# A minibinder and its interface with YukD

The starting design was a helical minibinder of 93 residues, set against YukD from Bacillaceae. All structures and binding effects described here were inferred by computation rather than observed.

Target sequence: MATQSHINVTVDFSLCQDGAYDVRIPIGQPVKQLIGNIIDALKLDVRKEELFAMQVPLKQLILADDDRIAAFPITNGDVLVVLPSTSARTNVS

Starting binder sequence: SRLRKALDEEDRERFLEVAKEIFEEVVKRGKLSSVEVLEEFLKELVKLAEKDPSYQPFLFEALLEFGEELGLSEEEAEEVFEKNYPDYFYIKP

In silico complex, binder last:
């Protein structure tokens, strides 16, 4: 029983050295697939080979790459921060 | 760092020109309701975006623009998109 398939959110790639985008996103697919689709469509300079997670800081939520937004109390107007892979982002300088 | 490249205006213009041609062809197909015309139109647009993901950000804009020519509201265009392609994100212009 599906009552809503999409929500209006801001997806924030600032931790991936990009910007924030106001989009209407599907809530029933894995967040890795969602993030990858956004990267491809917007031609973002973000490497998809990295593992991603999605964070909703104001709600203290973290979604792993196989989680789906529909399973969490995420609503219209939320800001979803894309977290780059924790194992791939080493600052050596 | 790189300058922001989120939406490419050349891609948008190229896509909307092709979309107009497709819209006219769908309208010519026969006696379809406005919603049915928009649904068939969207199916053709998605085929283009499957071959070239750079068109994905402009699908809803085209659906909205040509839906207005059919007398359909933004909400009706949203319903058409979400019913037929529930796994696609979109950008409201």
């Amino acid at each position: 029983m599906a009552t809503q398939s999409h929500i209006n959110v801001t997806v924030d790639f600032s931790l991936c050295q990009d910007g924030a985008y106001d989009v209407r996103i599907p809530i029933g697919q894995p967040v890795k697939q969602l993030i990858g689709n956004i990267i491809d469509a917007l031609k973002l300079d973000v490497r998809k080979e990295e593992l991603f997670a999605m964070q909703v800081p104001l709600k203290q939520l973290i979604l792993a790459d196989d989680d789906r937004i529909a399973a969490f109390p995420i609503t219209n107007g939320d800001v979803l921060v894309v977290l780059p892979s924790t194992s791939a982002r080493t600052n050596v300088s | 760092s790189r300058l922001r490249k989120a939406l490419d205006e050349e891609d948008r213009e190229r896509f909307l020109e092709v979309a107009k041609e497709i819209f006219e062809e769908v309208v010519k197909r026969g006696k379809l309701s406005s919603v049915e015309v928009l649904e068939e139109f969207l199916k053709e647009l998605v085929k283009l975006a499957e071959k070239d993901p750079s068109y994905q950000p402009f699908l809803f804009e085209a659906l909205l623009e040509f839906g207005e020519e059919l007398g359909l509201s933004e909400e009706e265009a949203e319903e058409v998109f979400e019913k037929n392609y529930p796994d696609y994100f979109y950008i409201k212009p």

The binder laid its C-terminal loop along a target strand. Its Y90 made backbone hydrogen bonding with target R24, while its F89 sat between that strand and a target helix. Binder S54, Q56 and P57 leaned on the end of that helix, and binder A6 met target Y21. Salt bridges joined binder D11 to target K43 and binder E82 to target R24.

Each design was compared with the parent sequence, meaning the best one up to that point. Below, residues belong to the binder unless identified as the target's.

## The C-terminal loop and its partners

Here is what R4->T/D11->S/Y90->T did to this binder: it sharply lowered predicted affinity. In the parent sequence, R4 grazed target Y21, D11 paired with target K43, and Y90 lay against target H6 and R24. The mutant could not be placed reliably. Losing a charge pair and an aromatic ring could both have mattered, but their effects were not separated.

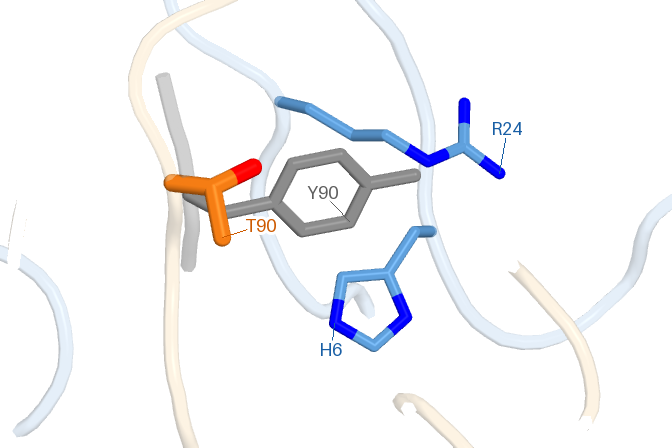
Y90->T beside target H6 and R24, with the old side chain gray, the new one orange and target residues blue. Only one of the repeated predictions is pictured each time, with dashes for its possible hydrogen bonds; some don't hold up in repeat predictions, and the text doesn't count them.

The Y88->I variant seemed, in the prediction, to bind more strongly than the parent sequence, and it became the new parent. Both residues hydrogen-bonded to target H6 through the backbone, so the contacts did not explain the gain. Isoleucine, branched at its beta carbon, may have suited an extended loop conformation.

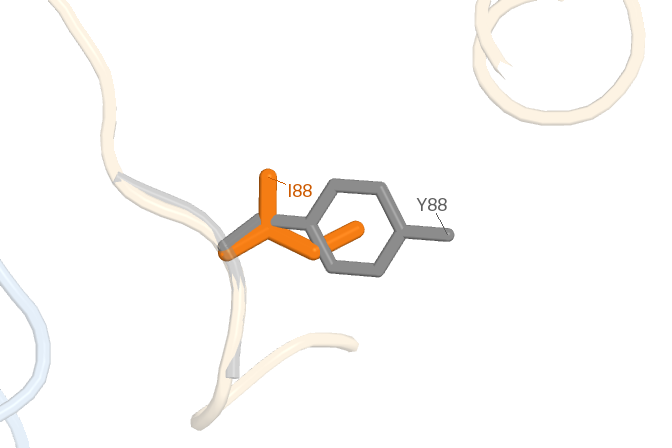
Close-up of Y88->I, with no target residue near enough to be drawn.

The likely effect of F89->L was that binding got much weaker. F89 had nestled among target V23, I25, N37, I38 and A41, a mostly hydrophobic site, and with leucine no dependable complex emerged. Leucine is also hydrophobic, but its smaller, branched shape probably could not replace the flat ring.

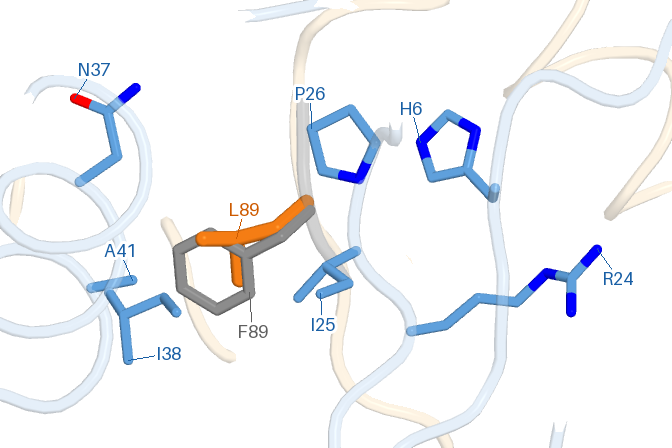
F89->L among target I25, N37, I38 and A41.

As for F89->M, the binder was predicted to end up binding far worse. Again there was no trustworthy placement from which to read new contacts. Methionine is flexible and adapts to many nonpolar sites, so the result suggested that the cleft between target strand and helix needed the ring's bulk and rigidity.

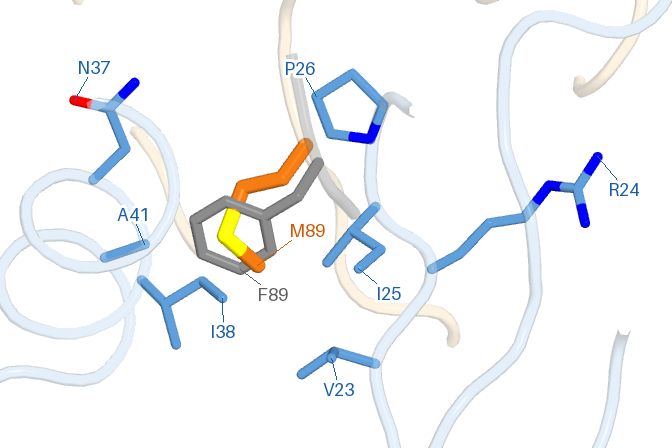
F89->M among target V23, I25, N37, I38 and A41.

Next, Q56->Y/I88->Y/Y90->F was examined. Modelled binding was greatly diminished, and the bound arrangement was uncertain. The mutations put a bulky ring where Q56 had met target A41, undid the earlier gain at position 88, and removed the hydroxyl from Y90, which had hydrogen-bonded to target R24. Any of them could have contributed.

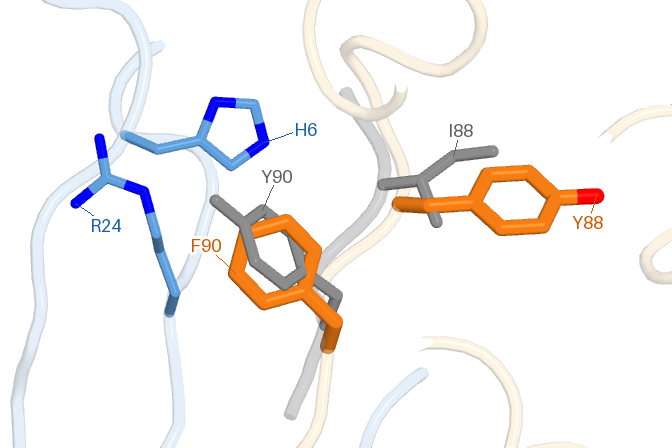
Y90->F and I88->Y near target H6 and R24.

## The helices and the approach to the loop

The computed outcome of P57->D/I88->Q for engagement of the target was a large loss. P57 had rested against target A41 and L42, and the mutant found no convincing position. A carboxylate is costly to bury beside such nonpolar residues, although replacing I88 may also have hurt.

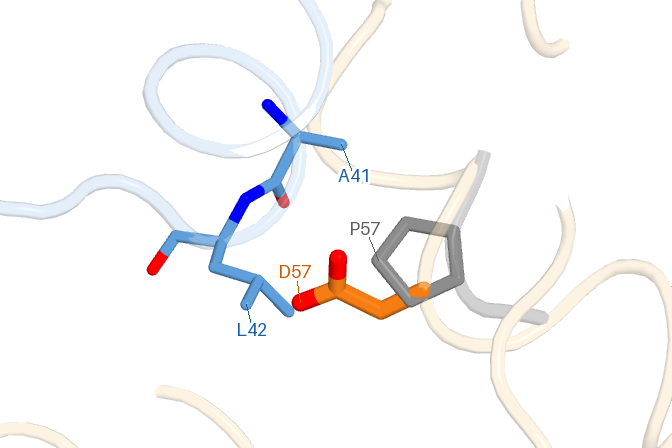
P57->D beside target A41 and L42.

What V80->I/D87->N did was raise predicted affinity, and both mutations were carried forward. Position 80 made no lasting target contact with either residue, and position 87 kept its backbone hydrogen bond to target Q29. The contacts therefore left the gain unexplained. Better packing within the binder or removal of a charge near the interface might have helped.

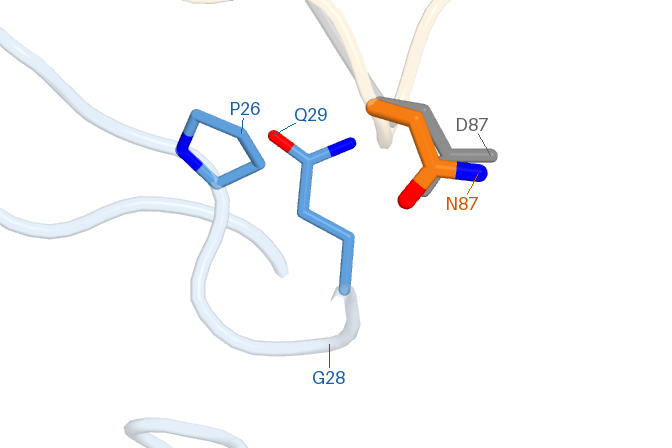
D87->N near target P26, G28 and Q29.

The I88->A variant appeared in the model to bind less strongly than the parent sequence. The backbone hydrogen bond to target H6 survived, but neighboring F89 lost its contact with target N37. This suggested that isoleucine worked indirectly, holding the loop so that the ring could seat fully.

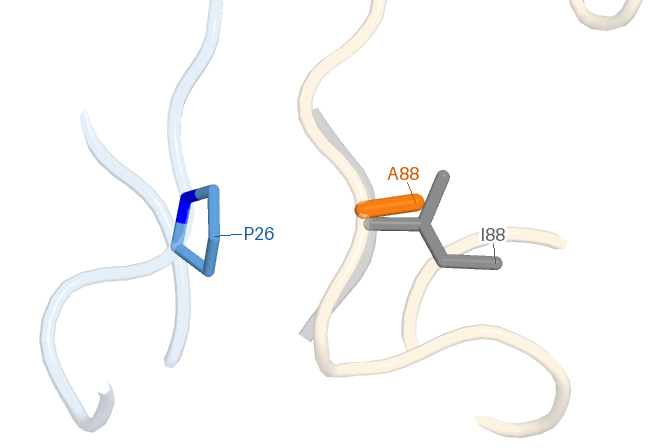
I88->A near target P26.

The expected effect of A6->K/S54->A/Q56->N was stronger binding, and this design became the parent sequence. A6 had by then no steady target contact, whereas K6 formed a salt bridge with target D18 and lay against target Y21. Lysine suits such a site, offering a hydrocarbon stem to the ring and a positive tip to the acid.

Position 54 still only skimmed the target, N56 preserved the contact with target A41, and D8 gained a salt bridge to target K43. K6 offered the most visible explanation, but it was never tested alone.

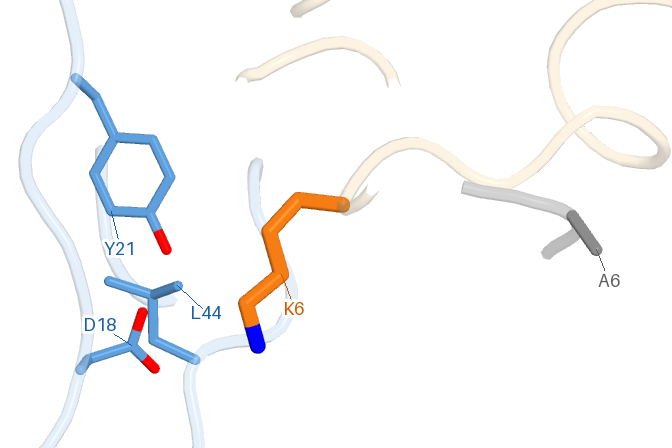
A6->K near target D18, Y21 and L44, with the old binder overlaid on the new pose.

With P86->K/I88->F, the binder ended up with much worse predicted binding. Position 86 remained at the fringe of the interface, and F88 retained the backbone hydrogen bond to target H6. Elsewhere, N56 lost contact with target A41, and I91 with target V23. Removing a rigid proline while enlarging residue 88 may have shifted the way the binder sat.

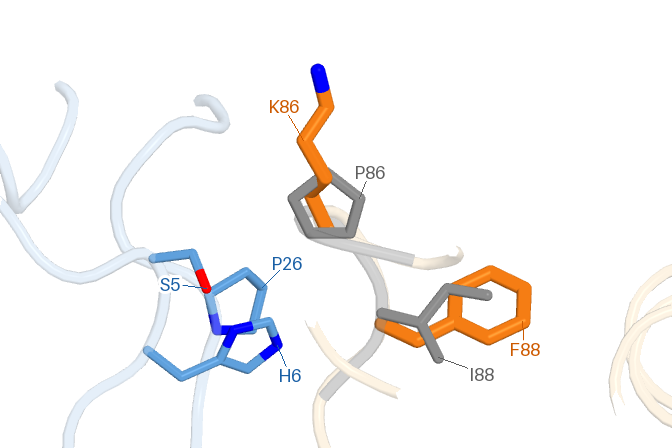
I88->F and P86->K near target S5, H6 and P26.

## The N-terminal patch and the loop's flanks

Here D8->Q/I88->V was examined, and computed binding fell steeply. Neutral Q8 gave up the salt bridge to target K43 and merely brushed target L42. L3 parted from target Y21, and R4 replaced K6 as the partner of target D18. V88 kept the backbone hydrogen bond to target H6. The lost charge pair was a plausible cause, though the smaller side chain at 88 could have shared the blame.

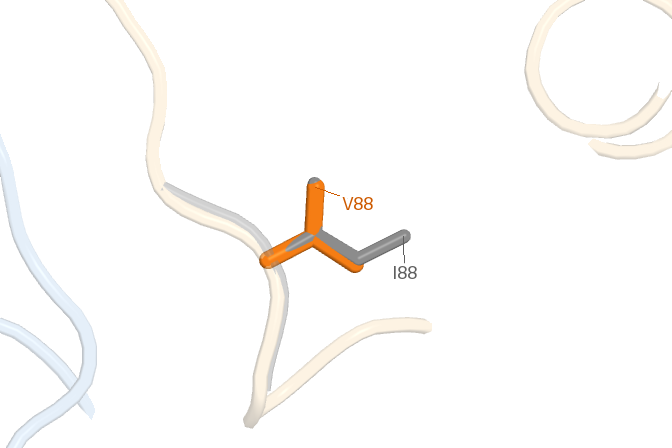
Close-up of I88->V, with no target residue within drawing range.

For P86->T/K92->Y, the predicted outcome was a loss in target engagement. Yet T86 settled against target S5, and Y92 against target R24, where the old residues had made only glancing contact. These closer contacts did not account for the result, and a loop loosened by losing proline was one possibility.

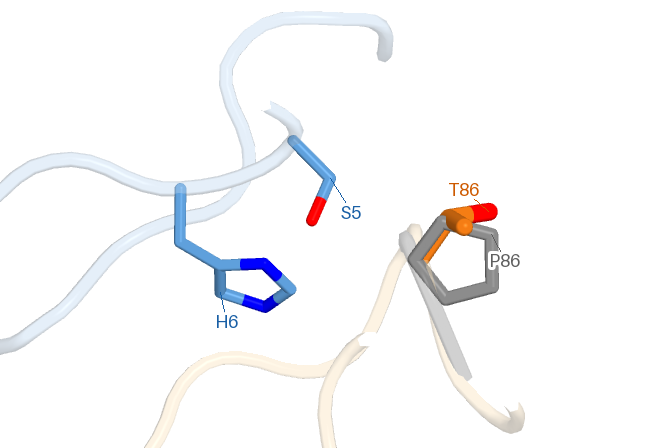
P86->T beside target S5 and H6.

Here is what L3->M/D52->E did: it raised modelled affinity, and both mutations entered the parent sequence. L3 had contacted target Y21 and L42, whereas M3 kept only the former. Neither acid at position 52 touched the target consistently. Methionine can lie favorably against aromatic rings, but the contacts gave no clear reason for the gain, and neither mutation could be credited alone.

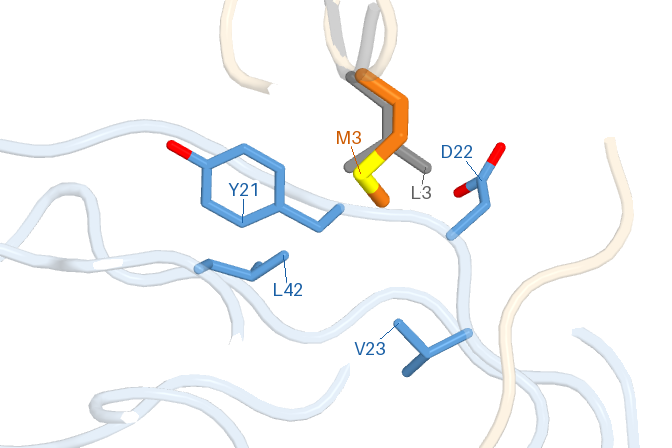
L3->M near target Y21, D22, V23 and L42.

## Along the target helix

It seemed from the computation that the P57->K/I88->Q variant bound far less strongly than the parent sequence. P57 had lain against target A41, and the mutant had no reliable bound structure. Both charges had now fared poorly at position 57, consistent with a nonpolar site. However, both designs also carried I88->Q, which could itself have explained the losses.

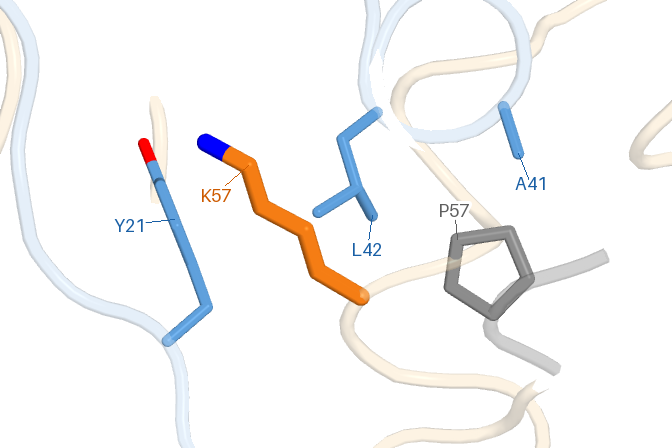
P57->K near target Y21, A41 and L42.

The likely effect of D8->E was that binding got weaker. Although glutamate kept the charge, E8 lost the salt bridge to target K43 and made no stable target contact. M3 and K6 both left target Y21, and R4 again took over from K6 at target D18. The resemblance to the design containing Q8 suggested that this patch depended on aspartate's short reach.

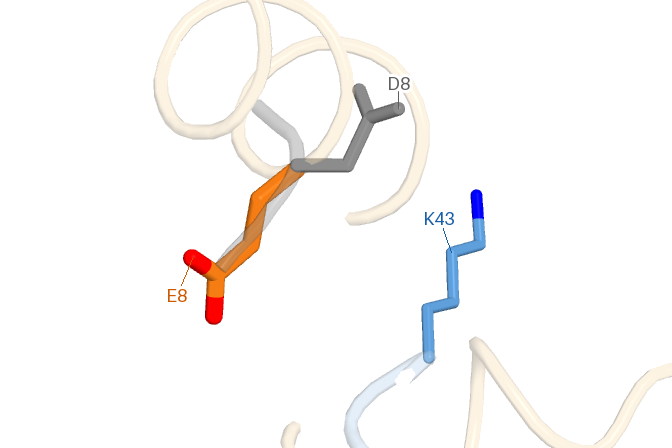
D8->E beside target K43.

As for F89->S, the binder was expected to bind far worse. It could not be positioned with any certainty. Small, polar serine presumably left unfilled the hydrophobic site around target V23, I25 and I38, in keeping with the leucine and methionine results.

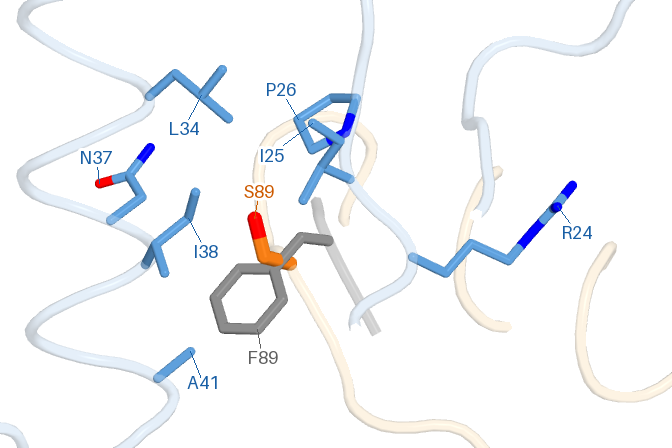
F89->S among target I25, L34, N37, I38 and A41.

## The interface as a whole

The best design combined L3->M/A6->K/D52->E/S54->A/Q56->N/V80->I/D87->N/Y88->I. It was predicted to bind far better than the start, and its interface was modelled with confidence.

Final binder sequence: SRMRKKLDEEDRERFLEVAKEIFEEVVKRGKLSSVEVLEEFLKELVKLAEKEPAYNPFLFEALLEFGEELGLSEEEAEEIFEKNYPNIFYIKP

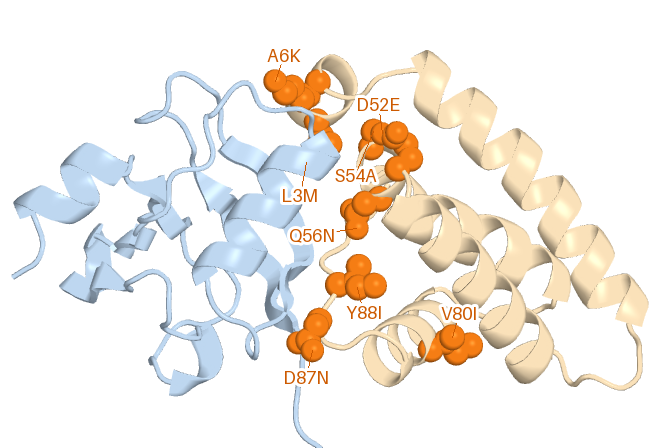
The final complex, with the target pale blue, the binder pale orange and side chains that differ from the start as orange spheres.

The predictions favored, most clearly, phenylalanine at binder position 89 between the target's strand and helix. Beside it they favored isoleucine at 88, apparently for loop shape. The best design also kept Y90 along target R24, E82 paired with that arginine, and P86 leading into the loop, while compact N56 and P57 covered target A41. None of these five was tested individually.

At the N-terminal patch, the favored arrangement placed M3 and K6 against target Y21, a positive K6 opposite target D18, and aspartates at 8 and 11 opposite target K43. The predictions argued against leucine, methionine or serine at 89, alanine or tyrosine at 88, and a longer side chain at 8. More tentatively, since these came only in combinations, they disfavored a charge at 57 and replacing P86 or Y90.